# Tuning a minibinder against a molybdopterin oxidoreductase

The target is a molybdopterin oxidoreductase from Eubacteriales, or possibly one domain of it.

Target sequence: MEKQIICIQCPVGCSVTVKHDGQNIKGISGNKCSKGKFYVQSEFICSNRVLTSTVLCKTEKGILPLPVKTDGEIPLHLLRDAVTQLRKNTYTAPVKTGDKICSDILGTGIDVVATKDLL

Starting binder, 90 residues: GKYIYSGNLRLDKKEKTLYIFIKKKIDKKEVIKIANKILKLIKKIIKKYPVKEVEIEAYSEENAEIIEEIFAEIVFKEGISLFGEYREKN

The two are predicted to dock like this:
């Protein structure tokens, strides 16, 4: 698996590729200097993000996209696994903004909530 | 895999992932404009290359939601996974 990270250690702003198997870095390329490599390793392991995504929701009008987000930040290296987990299910209307659609995603202690009403 | 650079858009052909980078602070009107421009490119790319995933790196929740809403129909119809990420501020 690969993740692109922009290095901010200098004005060049290298786009660095992280090859990984989820939690473990297997390789880093595209960096112009060793500071860029170290920065990207730290960002991949220690950085947190809010995940936003779209899942399938059954409504009386058919299956529609339901926007969702994590209710807090989760580790950057877990984002794809979280999306994969969320896409295993199809959800059912009605849904209101703020409704919890998944508890404790991937054991992070962070829930996933809807960001839109679907009837 | 190989990458195709198009400003805010890169394709990883091996991972079949489109990366979209809109990380600077811009207003809602400009985000919509950029997202619609990128959508035209996405439509061309998916006709030529297999794509399974679209990942958006955004400045804020509002930007991520706007971009994802604009992309939702085409990505959803193609069975493409769509997700974004952003950092909470302060």
């Amino acid at each position: 698996m690969e993740k692109q990270i922009i290095c901010i250690q200098c004005p060049v702003g290298c786009s660095v590729t992280v090859k990984h198997d989820g939690q473990n870095i297997k390789g880093i390329s595209g960096n112009k200097c060793s500071k860029g490599k170290f920065y990207v390793q730290s960002e991949f392991i220690c950085s947190n993000r809010v995940l936003t995504s779209t899942v399938l929701c059954k409504t009386e009008k058919g299956i529609l996209p339901l926007p969702v987000k994590t209710d807090g930040e989760i580790p950057l290296h877990l984002l794809r696994d979280a999306v994969t987990q969320l896409r295993k299910n199809t959800y059912t209307a009605p849904v209101k903004t703020g409704d919890k659609i998944c508890s404790d995603i991937l054991g992070t202690g962070i829930d996933v909530v809807a960001t839109k009403d679907l009837l | 895999g190989k990458y195709i650079y198009s400003g805010n858009l890169r394709l990883d052909k091996k991972e079949k992932t489109l990366y979209i980078f809109i990380k600077k602070k811009i207003d809602k009107k400009e985000v919509i404009k950029i997202a619609n421009k990128i959508l035209k490119l996405i439509k061309k790319i998916i006709k030529k290359y297999p794509v399974k995933e679209v990942e958006i790196e955004a400045y804020s929740e509002e930007n991520a939601e706007i971009i994802e809403e604009i992309f939702a129909e085409i990505v959803f119809k193609e069975g493409i996974s769509l997700f974004g990420e952003y950092r909470e501020k302060n």

The site centers on the target strand from Val50 to Thr54, which pairs with the binder's fourth strand. Nearby, the target offers nonpolar side chains (Leu64, Pro65, Leu79, Val83) and basic ones (Lys3, Arg49, Arg80).

All structures and outcomes here are computed predictions, and none comes from an experiment. Each variant is compared with its parent, the best design so far. Swapped residues always belong to the binder, and the partners they touch to the target.

## F83M and R87F

Phe83, in the fourth strand, rests against Leu51, Ser53 and Val83, while binder loop residue Arg87 forms a salt bridge with Glu43 and lies against Arg49. The calculation strongly disfavors this variant. It yields no reliable pose, so the lost ring, the lost charge or both could be responsible.

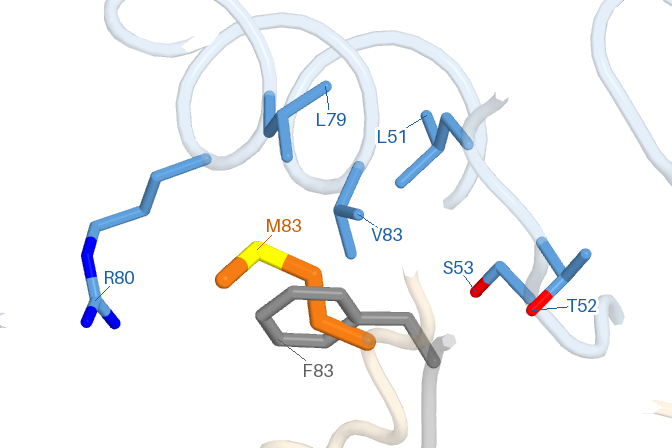
F83M, with the old side chain gray and the new one orange, among target residues Leu51, Ser53 and Val83 in blue. Each close-up shows one of several predicted models, with close polar atoms joined by dashes; the text goes by what most predictions agree on, which may be fewer bonds.

## E61A and G84P

Glu61, in the second helix, pairs with Lys69, and Gly84 hydrogen-bonds through its backbone to Thr52. The variant scores far below the parent and cannot be placed with confidence. Proline lacks an amide hydrogen and plausibly disrupts strand pairing, though removing the salt bridge may also matter.

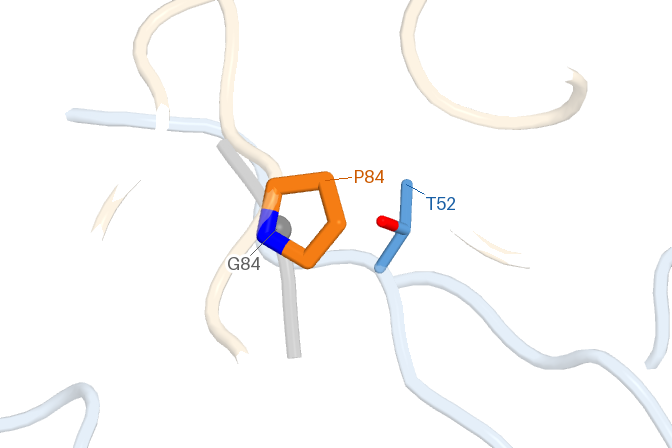
G84P beside target Thr52.

## E65L and S81T

Helix residue Glu65 grazes Thr115, and strand residue Ser81 leans on target Arg87. The result is a better predicted binder and becomes the parent. Leu65 settles against Thr115, while Thr81 adds a hydrogen bond to the arginine. Either contact could explain the gain.

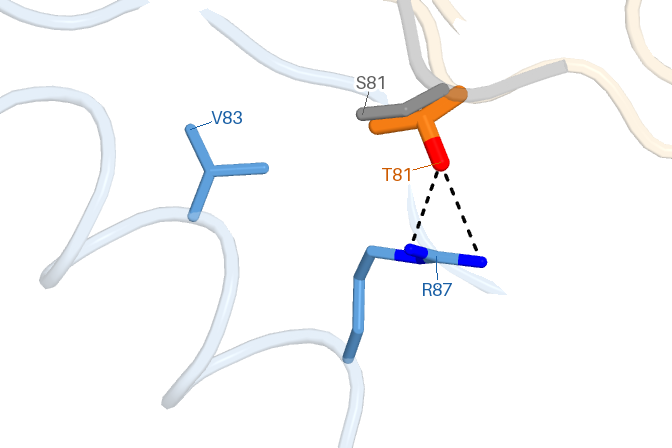
S81T near target Val83 and Arg87.

## F21L and T81Y

Phe21, in the second strand, has no consistent partner in this parent, and Thr81 hydrogen-bonds to target Arg87. By the model, this variant is less likely to bind. Tyr81 touches the arginine without that bond, and binder Arg87 loses its bridge to Glu43. These polar losses may account for the drop.

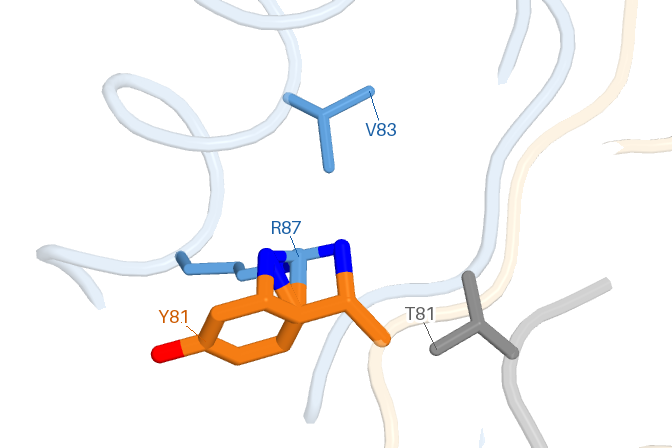
T81Y near target Val83 and Arg87.

## E55Y and E68I

Glu55, in the third strand, bridges to Lys3 and Arg80, and helix residue Glu68 hydrogen-bonds to Thr52. The variant scores above the parent, so both swaps are kept. Tyr55 meets Met1 and Ile68 covers Thr52, although binder Glu61 packs less closely with Lys69. Nonpolar packing may help by avoiding the cost of stripping water from a carboxylate.

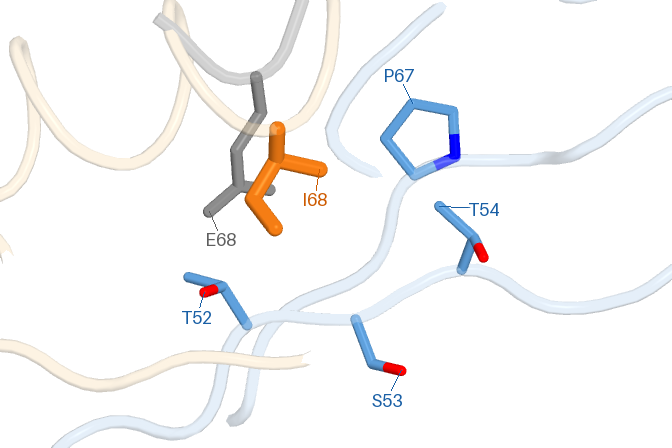
E68I facing target Thr52, Ser53, Thr54 and Pro67.

## A72D and G84S

Helix residue Ala72 sits against Pro65, and Gly84 pairs with Thr52. This is a much poorer predicted binder. The pose changes, and neither new residue holds a contact. One or both positions probably lack room for a larger, polar group.

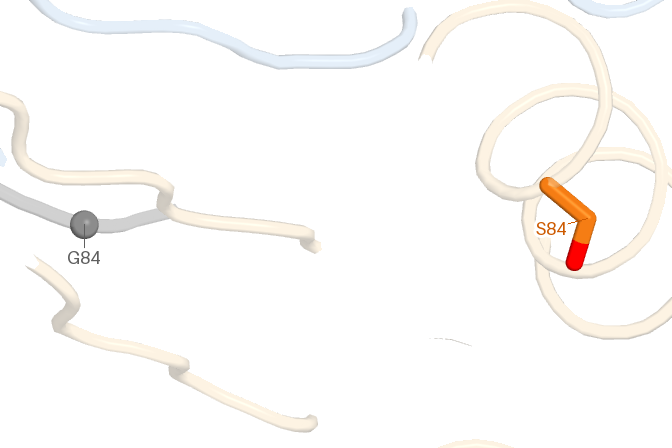
G84S, with the parent superimposed on the variant's pose.

## F21L and K23P

In this parent, Phe21 touches Gln4 and loop residue Lys23 touches Ile6. The variant scores about level, and the parent stays. Leu21 and Pro23 keep the same partners, suggesting a tolerant edge of the interface.

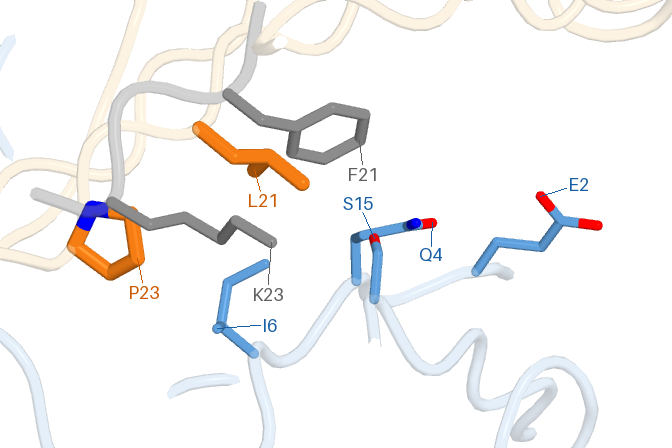
F21L and K23P near target Gln4 and Ile6.

## F21Q and A64M

Phe21 contacts Gln4, while helix residue Ala64 just reaches Thr52. The calculation has no real preference, so neither swap is kept. Met64 lies against Thr52 as Gln21 loosens from Gln4. Binder Leu82 moves its backbone bond from Ser53 to Thr54, one of several exchanges that may cancel out.

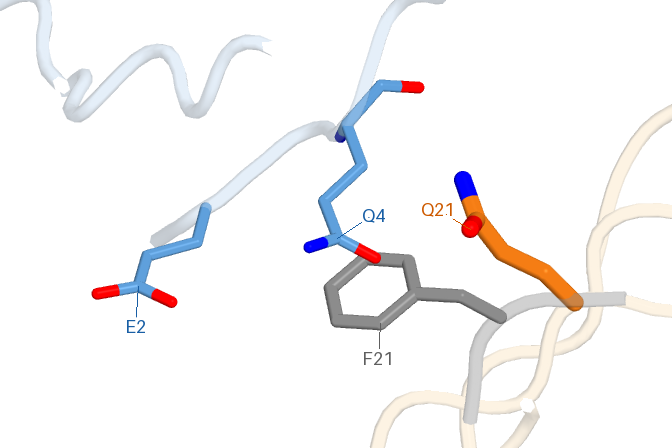
F21Q near target Glu2 and Gln4.

## F21K and R87N

Phe21 rests on Gln4, and binder Arg87 lies against the like-charged Arg49. Predicted binding is essentially unchanged, and the parent remains. Lys21 finds no stable partner, and Asn87 only brushes target Arg49 and Glu73. Any relief of repulsion may be offset by lost links to target Glu2 and Lys3.

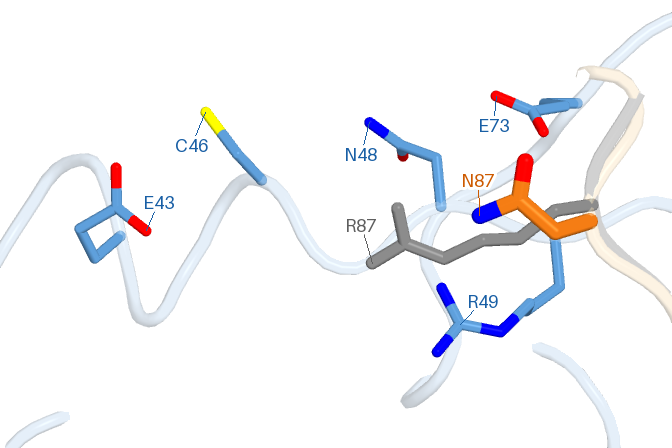
R87N among target Glu43, Arg49 and Glu73.

## K2R, L82V and E85K

Loop residue Lys2 has no lasting contact. In the fourth strand, Leu82 bonds through its backbone to Ser53, and Glu85 bridges to Lys3 and Arg49. The variant is strongly disfavored. Arg2 stays free, Val82 pairs with Thr54, and Lys85 puts positive charge beside Arg49. The charge reversal is the likeliest cause, though it is not tested alone.

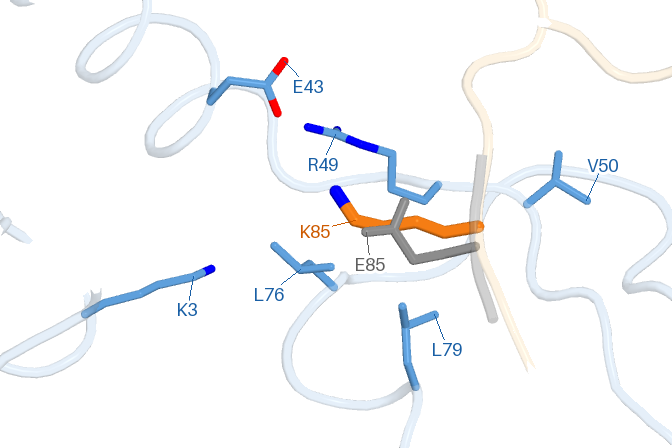
E85K among target Lys3, Arg49, Leu76 and Leu79.

## Y3F, Y55F and E85W

Loop residue Tyr3 hydrogen-bonds to Glu2, Tyr55 touches Met1, and Glu85 pairs with Lys3 and Arg49. The model finds this variant far less likely to bind. The pose shifts, and neither new phenylalanine engages the target. Trp85 lies against Arg49 and Leu79 but cannot form salt bridges, which probably contributes to the loss.

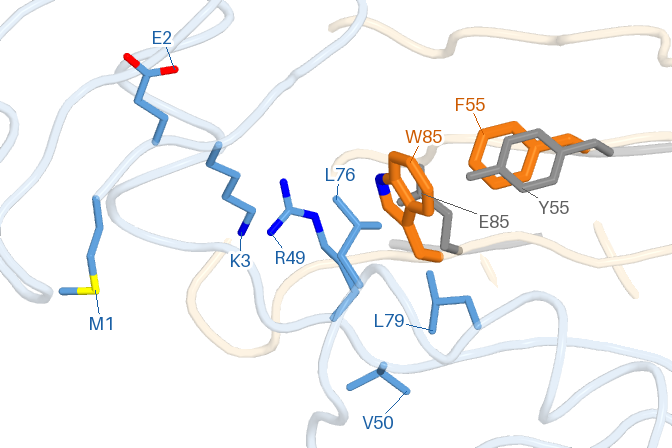
E85W and Y55F with target Met1, Lys3, Arg49 and Leu79.

## T81E, E85W and E88Y

Thr81 touches target Arg87, Glu85 holds its salt bridges, and loop residue Glu88 contacts target Val50 and Glu73. Together the swaps score far below the parent. In a shifted pose, Glu81 disengages, Tyr88 lacks the backbone bond to Glu73, and Trp85 meets Arg49, Leu76 and Leu79. Again, bulk seems a poor substitute for charge at position 85.

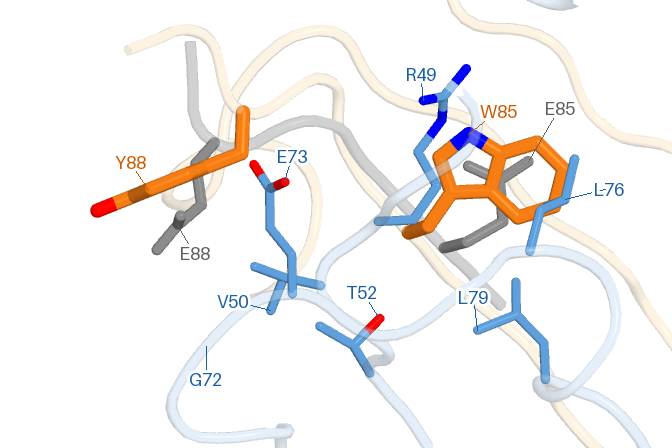
E85W and E88Y with target Arg49, Val50, Glu73 and Leu79.

## T17Q and F76S

Strand residue Thr17 skims Arg80, and helix residue Phe76 covers Leu56, Ile63, Leu64 and Pro65. The variant roughly ties with the parent and is not kept. Gln17 still skims Arg80, while Ser76 gives up most of the nonpolar patch. The contacts do not clearly explain why this costs so little.

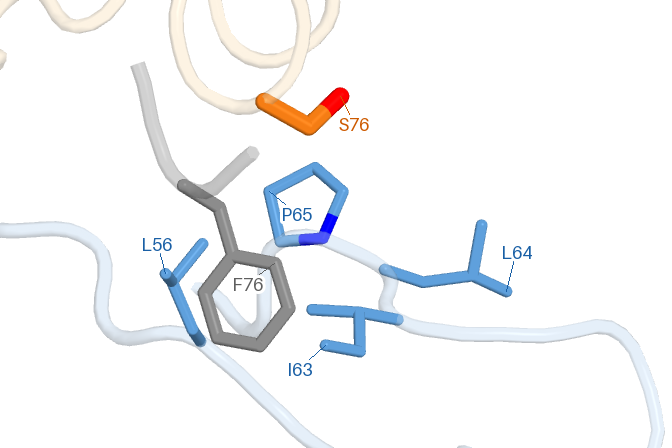
F76S over target Leu56, Ile63, Leu64 and Pro65.

## I68V and E69I

These helix neighbors rest against Thr52 and Lys116, respectively. Swapping them gives a poorer predicted binder. Val68 makes only glancing contacts, and Ile69 leaves Lys116 to graze Pro67. Shorter reach at 68, or loss of an acid near the lysine, could be the reason.

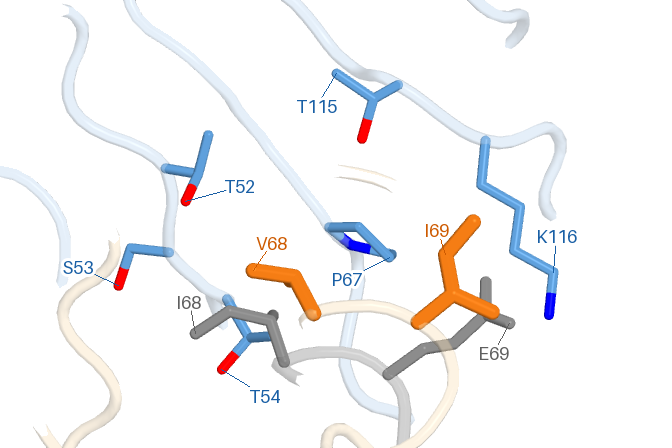
I68V and E69I near target Thr52, Pro67 and Lys116.

## F21L, F76M and F83L

Phe21 touches Gln4, Phe76 covers the patch around Leu64, and Phe83 contacts Met1, Leu51, Ser53, Arg80 and Val83. The calculation favors this variant, which becomes the parent. Leu21 has no regular partner, Met76 retains Leu56, Leu64 and Pro65, and Leu83 fits among Leu51, Leu79, Arg80 and Val83. Binder Glu53 and Tyr55 also close in on Arg80. Aliphatic chains may fit better than rings here, but no single swap can be credited.

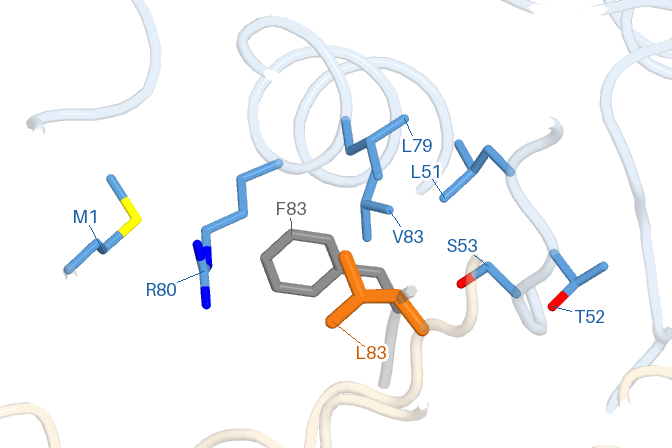
F83L among target Leu51, Leu79, Arg80 and Val83.

## R10L, E73L and E88M

Arg10, in the first strand, grazes Gln4, and the binder's helical Glu73 grazes Pro65. Glu88 touches Val50 and the like-charged target Glu73. The score hardly moves, so the parent stands. Leu10 reaches Ile6, Leu73 remains marginal, and Met88 adds Gly72 while keeping the backbone bond, which may matter more than the side chain.

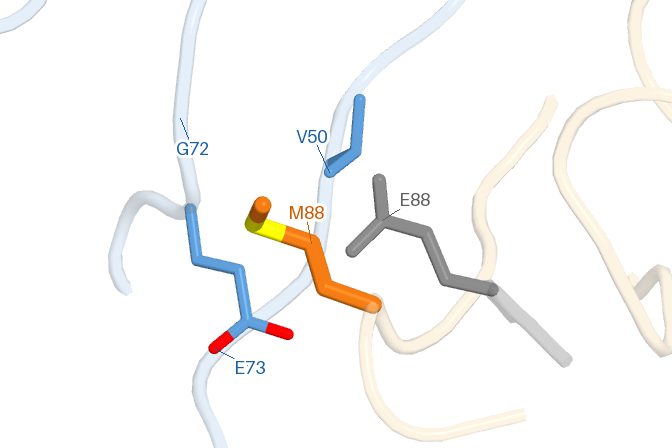
E88M beside target Val50, Gly72 and Glu73.

## K23P and E85K

Lys23 has no persistent contact in this parent, whereas Glu85 still bridges to Lys3 and Arg49. The variant scores below the parent. Pro23 stays unengaged, Lys85 faces the positive Arg49, and binder Gly84 loses a hydrogen bond to Thr52. Since K23P was tolerated earlier alongside F21L, the charge reversal is the probable cause.

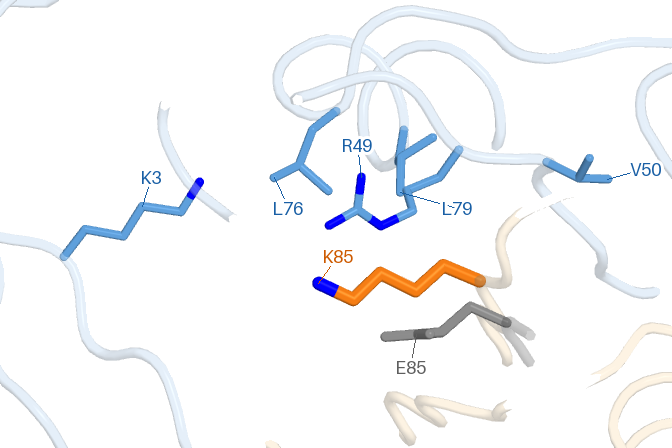
E85K near target Lys3, Arg49, Leu76 and Leu79.

## What the target wants

The best design carries F21L, E55Y, E65L, E68I, F76M, S81T and F83L. It is a far better predicted binder than the start, with a confidently modelled interface.

Final sequence: GKYIYSGNLRLDKKEKTLYILIKKKIDKKEVIKIANKILKLIKKIIKKYPVKEVYIEAYSEENALIIIEIFAEIVMKEGITLLGEYREKN

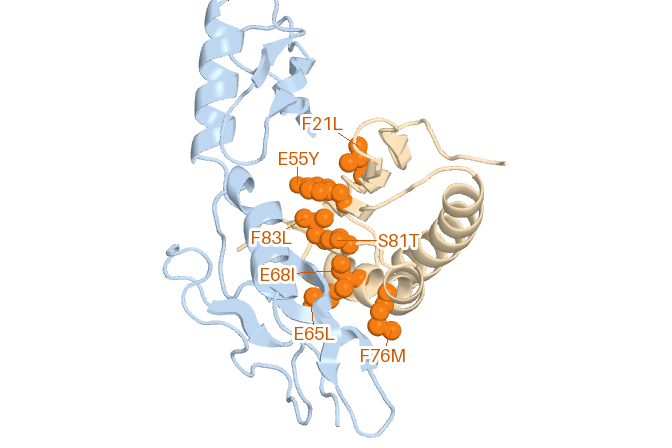
The final complex, with the target pale blue, the binder pale orange and side chains that differ from the start as orange spheres.

The predictions favor a binder strand, residues 82 to 86, hydrogen-bonded along target Val50 to Ser53. It carries a nonpolar side chain such as leucine at 83, glycine at 84, and glutamate at 85 to meet target Lys3 and Arg49. Binder acids at 53, 57 and 61 pair with surrounding positive charges.

On the binder's helix, the favored combination is leucine at 65, isoleucine at 68, a small alanine at 72 and methionine at 76, although 76, like strand position 21, tolerates variety. The changes to avoid, all judged from combined swaps, are lysine or tryptophan at 85, proline or serine at 84, aspartate at 72, a bulky ring at 81 and a shorter side chain at 68.